Scientist: The target is Transfer Agent, from Hyphomicrobiales: MANRLRGEVEAVLDGERRTLCLTLGALAELETALKADDLGALARRFGEGRLKAREAIAVIGAGLRGAGQAVGDDEVAAMRIDGGAAGFVRLVGQLLEATFEGGEA

The starting nanobody, numbered sequentially along its chain, is: QVQLQESGGGLVQAGGSLRLSCAASGTTSRISLIGWYRQAPGKERELVAGIFRRGLSFYADSVKSRFTISRDNAKNTVYLQMNSLKPEDTAVYYCAARDPDSLEYGYWGQGTQVTVSS

Folding the sequences together gives this model.
Amino acid sequence: MANRLRGEVEAVLDGERRTLCLTLGALAELETALKADDLGALARRFGEGRLKAREAIAVIGAGLRGAGQAVGDDEVAAMRIDGGAAGFVRLVGQLLEATFEGGEA
Amino acid sequence: QVQLQESGGGLVQAGGSLRLSCAASGTTSRISLIGWYRQAPGKERELVAGIFRRGLSFYADSVKSRFTISRDNAKNTVYLQMNSLKPEDTAVYYCAARDPDSLEYGYWGQGTQVTVSS
């Protein structure tokens, strides 16, 4: 059961319920994987509707690993979700929101 | 259904400031992201700034140091503070909102004119 207050998001990937969380370690991984880009640049591309597939894969993979699953990005790239591309967009948005929940306060 | 109402546009001299407001009403619990777009005559709409429900914000490079987006969740209102305005900022400014599972903004205001005179 995912806890949004702790930055966790739940999704069904390949028919299995999985927890994702962008922990501090996952965020560091993303900054490295996306080169010099910070989370603000990722949020901008997401907000512009221009999120690249590689970026979505990286976010979801880091989230799965942050929640303790030993999955690689190549495996994530092959996963399916309800709604296809739209489902992945929703999941990335949920992770971004959960990561910043209550943070501005 | 979500309705968006912009206000705060007007005529201002270069170097001046304006504050735009976007008041959201209706089924606002479904809105994850509110953005400001602008459209100058003869140009396509472009994203200016956006803000997630929980406060994460982002900006187009052209406005990053001059504009600030913020929100008041109690009033369901998003603000765009525009400082150091330039004639090239002249445009109709639109508030737009997006569902969590869409790449596209499905809800748009009617727009408010901002005119920056030299």

Colleague: Every structure and every effect on binding here comes from computation rather than measurement.

Scientist: How does F58Y, in the binder's CDR2, change affinity for the target?

Colleague: It is predicted to lower it, so the starting design remains the template, our best so far. F58 rests against the target's helical A43, R44 and G47. Y58 trades the G47 contact for G40, and the pose shifts. Binder S32 and L33 gain hydrogen bonds to target E97 and E101, but binder F52 leaves target F46, R54 loses its salt bridge to target E101, and R98 its hydrogen bond to target G47. The added hydroxyl may not fit the original arrangement.

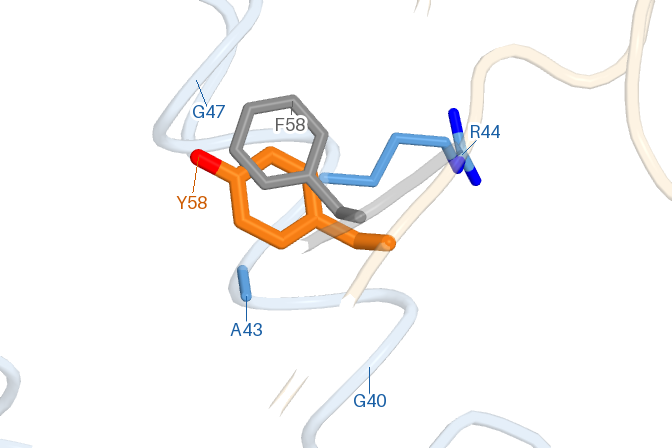
F58Y beside target G40, A43, R44 and G47, with the old side chain gray, the new one orange and target residues blue. These views use one predicted model apiece and draw its polar contacts as dashes; a bond that most other predictions lack is treated as absent in the text.

Scientist: How does the S57P variant stack up against the template?

Colleague: Far ahead in predicted binding, and it becomes the template. S57, in CDR2, has no lasting contact, whereas proline sits against target F100. Binder L33, F52 and L56 also gain contacts with target F46, A43 and L39, respectively. Proline's nonpolar ring restricts the backbone, so it may both cover F100 and hold the loop in a shape that fits.

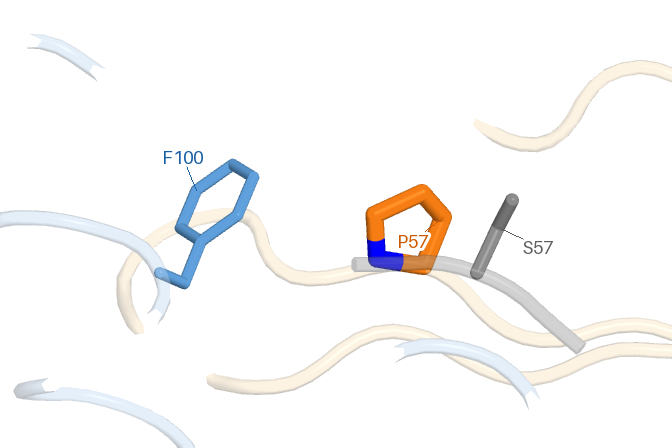
S57P beside target F100.

Scientist: Characterise the binding outcome of L56F.

Colleague: Severely impaired, by prediction. In CDR2, L56 nestles among target L39, A43, L96 and F100. Phenylalanine keeps A43 and F100 and reaches G40, but loses L39 and L96. Binder L103 picks up target L51, while binder R54 loses its backbone hydrogen bond with target E97. This hollow seems to suit a branched side chain better than a broad ring.

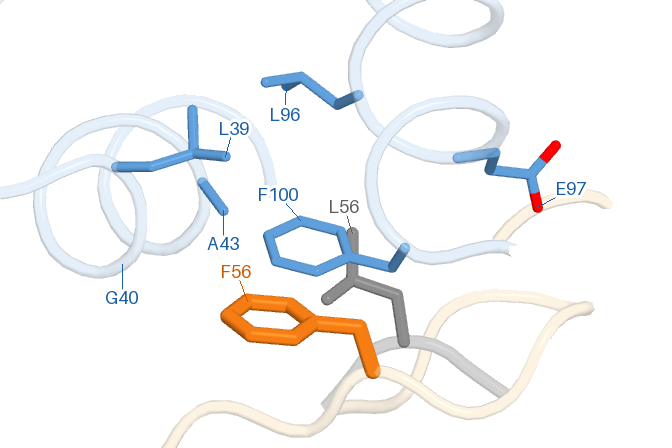
L56F among target L39, G40, A43, L96, E97 and F100.

Scientist: What does F58Y do to affinity now that P57 is present?

Colleague: It is expected to lower it sharply. The template's F58 still lies on target A43, R44 and G47, but the variant has no reliable placement. Tyrosine falls behind in both backgrounds, suggesting that this patch accommodates a hydroxyl poorly.

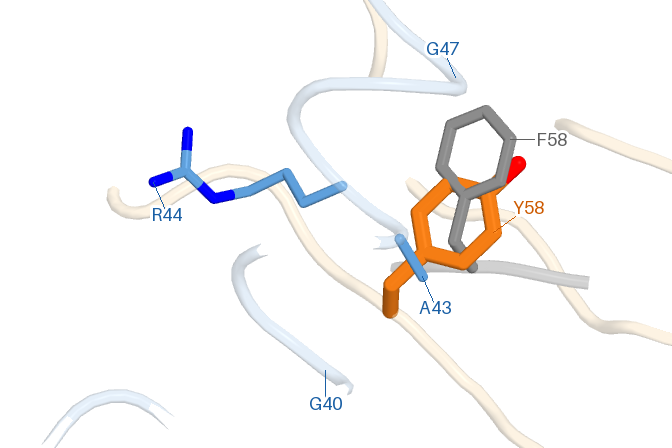
F58Y near target G40, A43, R44 and G47.

Scientist: How does F52H compare with the template?

Colleague: Far behind in modelled binding. F52, in CDR2, touches target A43, F46 and E97, spanning both helical stretches of the site. With histidine, the binder's position is uncertain. A smaller, more polar ring is probably a poorer partner for the nonpolar A43 and F46.

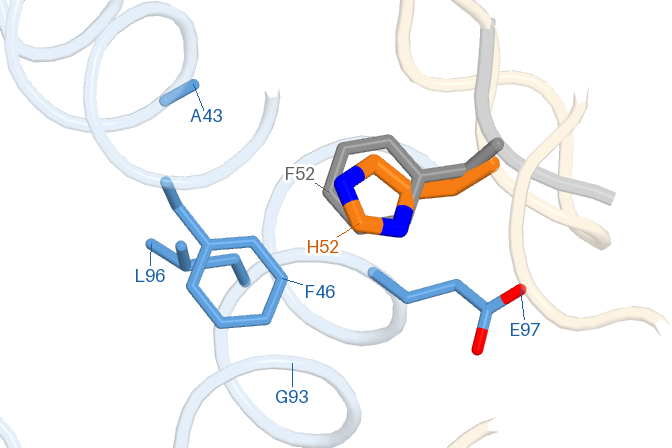
F52H with target A43, F46, G93, L96 and E97.

Scientist: What is the binding outcome of R54G with P57A?

Colleague: Impaired, the prediction says. R54, in CDR2, has a backbone hydrogen bond with target E97 and a salt bridge to E101, while glycine only grazes those residues. A57 loses proline's hold on target F100, and binder F52 slips off target A43. Both swaps could loosen the loop, but their effects cannot be separated.

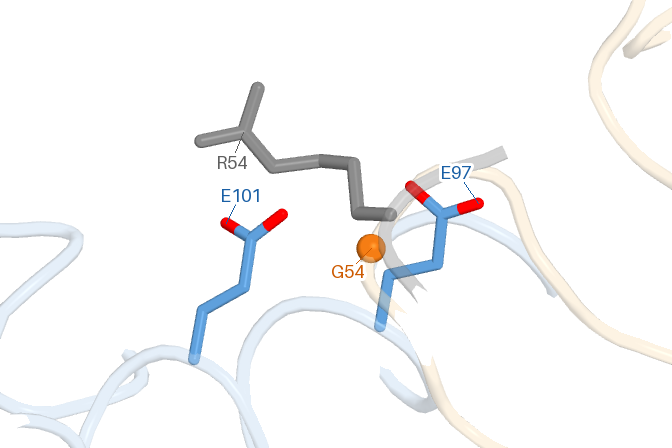
R54G beside target E97 and E101.

Scientist: How does F52R change affinity?

Colleague: It lowers predicted affinity greatly. Phenylalanine's packing against target A43, F46 and E97 gives way to an unresolved pose. Arginine could in principle pair with E97, but its charge probably suits the nonpolar part of that patch badly.

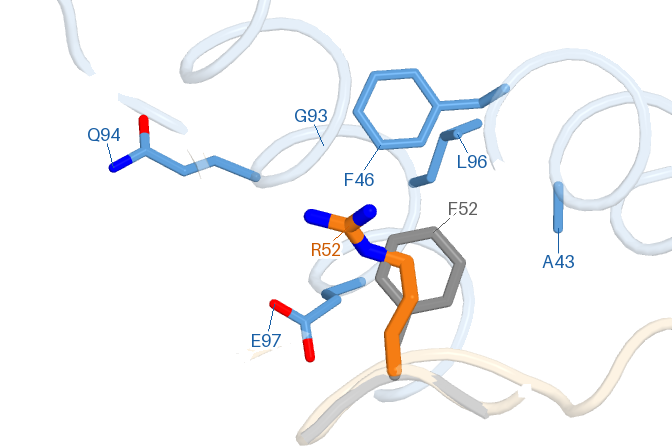
F52R laid onto the template's pose, near target A43, F46, L96 and E97.

Scientist: Where does F52A with R54G stand against the template?

Colleague: Far behind on computed binding, with no dependable pose. Alanine removes the ring that covers target A43 and F46, and glycine removes the side chain reaching target E101. Lost packing is a plausible cause, though neither swap is isolated.

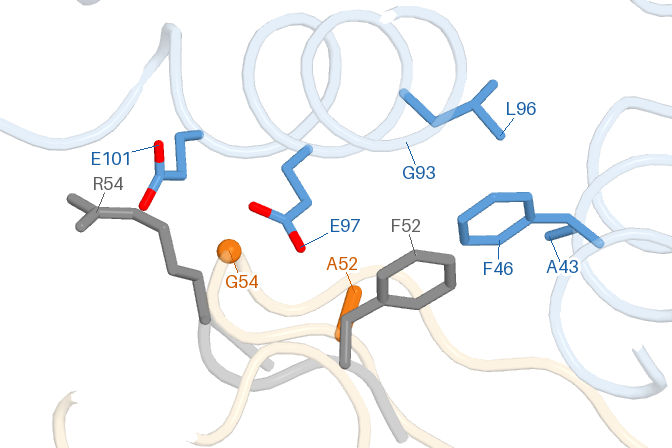
F52A and R54G with target A43, F46, E97 and E101.

Scientist: Characterise binding with F58Y and D101T together.

Colleague: Heavily impaired in the prediction, and the binder cannot be placed with confidence. D101, in CDR3, touches target A86 and forms a salt bridge with R90, which neutral threonine cannot do. But F58Y alone already does great harm, so this says little about D101T.

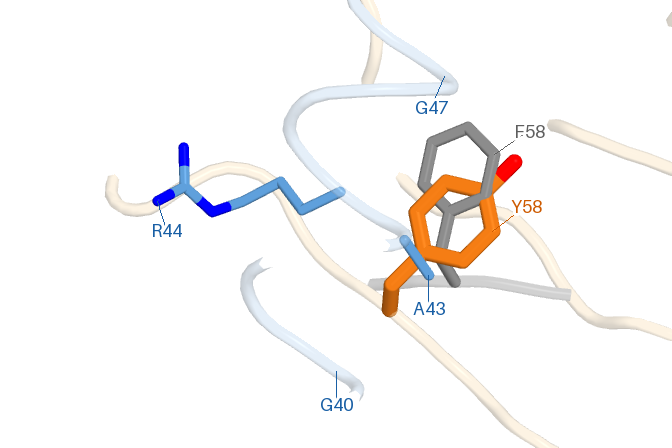
F58Y alongside target G40, A43, R44 and G47.

Scientist: What do F52K and R53N do to affinity?

Colleague: They are predicted to reduce it steeply, leaving the pose in doubt. Binder R53 only brushes target E97, whereas F52 lies against it and against A43 and F46. A flexible, charged lysine seems a poor substitute for that ring, as the other swaps at 52 suggest, though R53N may contribute.

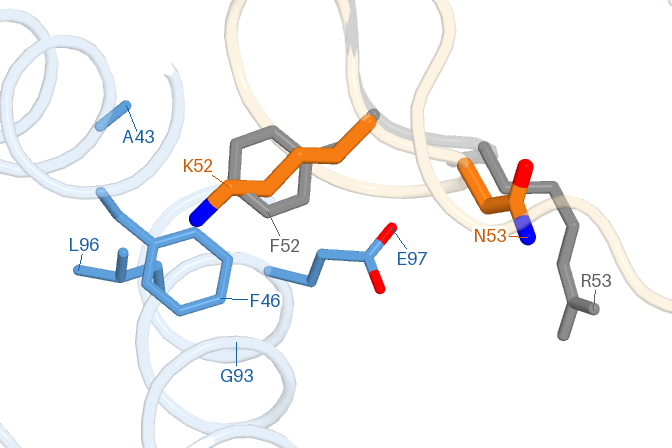
F52K and R53N laid onto the template's pose, near target A43, F46 and E97.

Scientist: How does L33M, in CDR1, stack up?

Colleague: Far behind the template in expected binding. L33 leans on target F46, and the methionine variant has no trustworthy pose. Both side chains are hydrophobic, so leucine's branched shape may matter, but the contacts don't explain so large a drop.

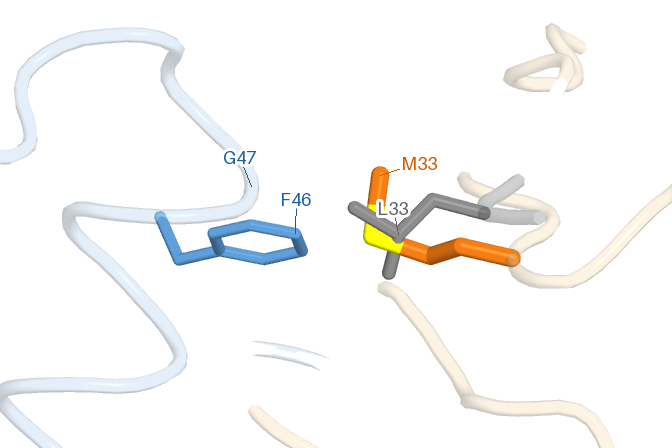
L33M beside target F46 and G47.

Scientist: How would you describe binding with L103H?

Colleague: Greatly impaired, as modelled. L103, in CDR3, covers target F46, G49 and V89. Where histidine would sit is unclear, but those residues offer no side-chain partner for its polar nitrogens, which may explain the loss.

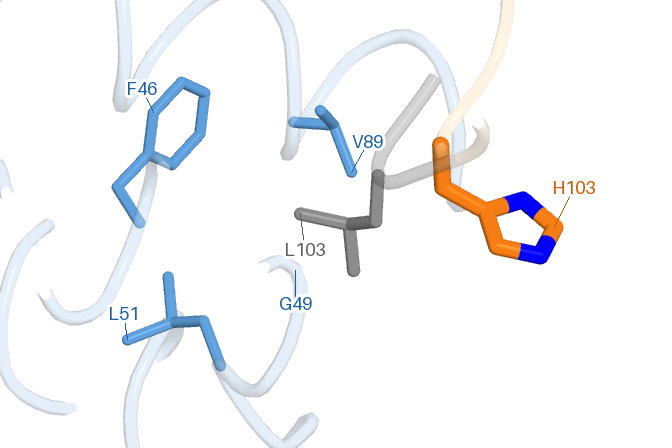
L103H laid onto the template's pose, near target F46, G49, L51 and V89.

Scientist: How does Y105H affect affinity?

Colleague: Computed affinity falls a long way. Y105, in CDR3, rests on target G47 and hydrogen-bonds to its backbone. The variant's placement is uncertain. Histidine can form hydrogen bonds too, but may be too short to make this one.

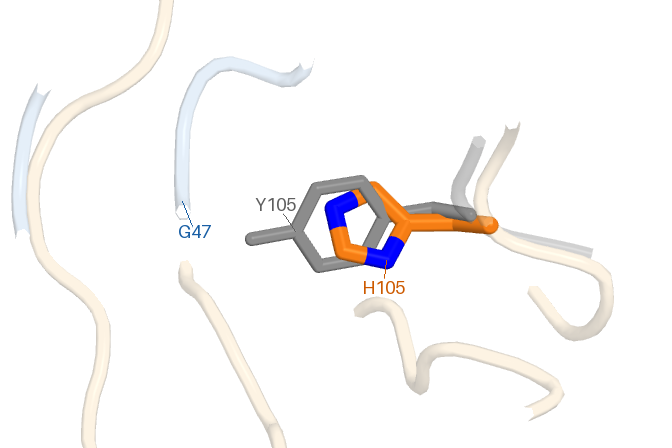
Y105H laid onto the template's pose, beside target G47.

Scientist: How does Y59N with L103G compare with the template?

Colleague: Far behind in predicted binding, without a settled pose. Binder Y59 only skims target R44, while glycine at 103 removes the side chain covering target F46, G49 and V89. That fits a need for leucine's nonpolar bulk, but Y59N could matter too.

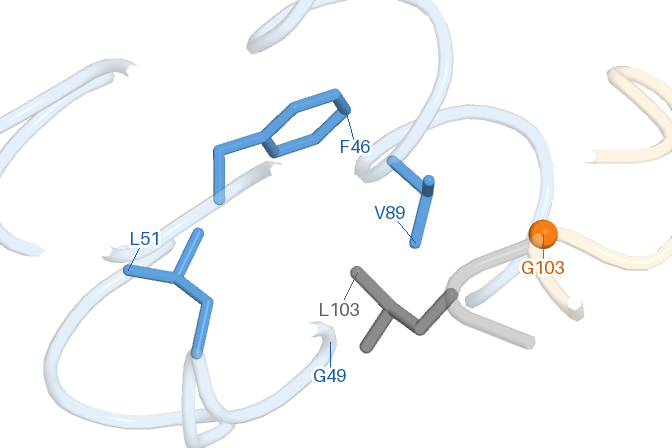
L103G laid onto the template's pose, near target F46, G49, L51 and V89.

Scientist: Characterise the outcome of R98A with D101Y.

Colleague: Modelled binding is severely impaired, and no convincing pose emerges. R98, in CDR3, lies against target F46 and hydrogen-bonds to the backbone of F46 and G47, bonds that alanine's side chain cannot make. Tyrosine at 101 gives up the charge that pairs with target R90. Either loss could be responsible.

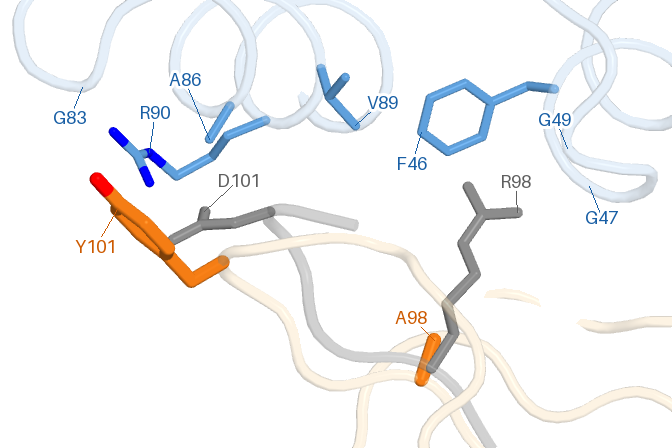
R98A and D101Y laid onto the template's pose, near target F46, G47, A86 and R90.

Scientist: How do R54S and D99E change affinity?

Colleague: They are predicted to raise it, and this variant becomes the template. S54 gives up arginine's salt bridge to target E101, but still touches E97 and E101, keeps the backbone hydrogen bond with E97 and adds another hydrogen bond to it. A short hydroxyl side chain may suit this acidic spot. Binder position 99 has no lasting contact before or after, though it could influence CDR3 indirectly, so neither swap takes sole credit.

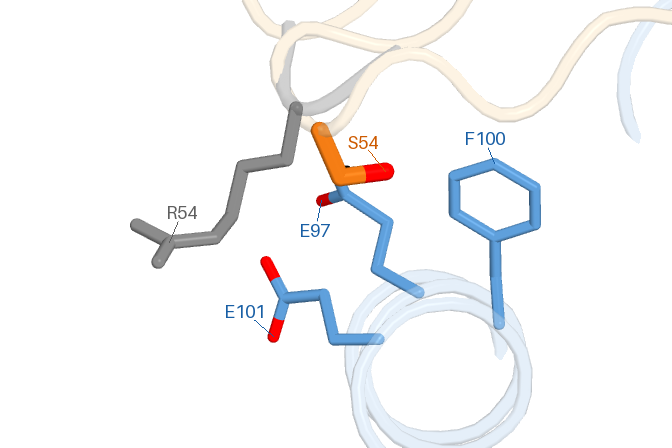
R54S beside target E97, F100 and E101.

Scientist: Which design is best overall?

Colleague: The one carrying R54S, S57P and D99E, far ahead of the start in predicted binding and with a confidently modelled interface: QVQLQESGGGLVQAGGSLRLSCAASGTTSRISLIGWYRQAPGKERELVAGIFRSGLPFYADSVKSRFTISRDNAKNTVYLQMNSLKPEDTAVYYCAAREPDSLEYGYWGQGTQVTVSS

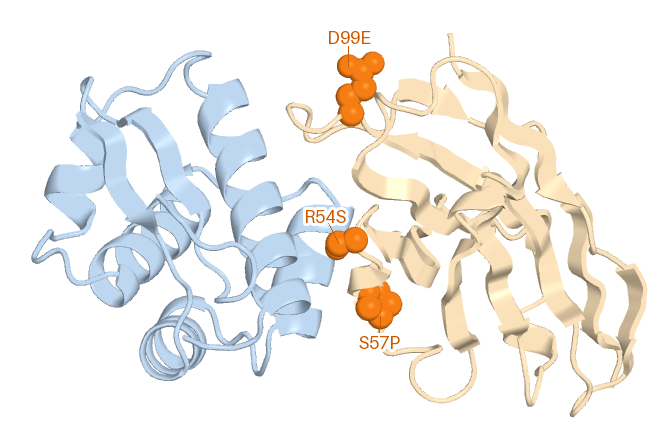
The whole final complex, with the target pale blue, the binder pale orange and the side chains changed by R54S, S57P and D99E as orange spheres.

Scientist: What does this target want from a binder?

Colleague: The predictions favor closely fitted nonpolar side chains against its helices. In CDR2, that means phenylalanine at 52 and 58 around target A43, leucine at 56 against target L39 and L96, and proline at 57, the only swap that helps on its own. In CDR3, they favor leucine at 103 against target V89, with R98 and Y105 long enough to hydrogen-bond to the target backbone around G47.

Serine at binder position 54, bonding to target E97, is favored at least alongside E99, so the salt bridge to target E101 appears dispensable. In the final model, framework L47 also touches target E48 and framework D61 pairs with target R44, though no swap tests either.

The predictions argue against polar or charged replacements at binder positions 52 and 103, a hydroxyl at 58, a bulky ring at 56 and a shorter side chain at 105. Even methionine for leucine at 33 is disfavored, so similar chemistry alone does not make a swap safe.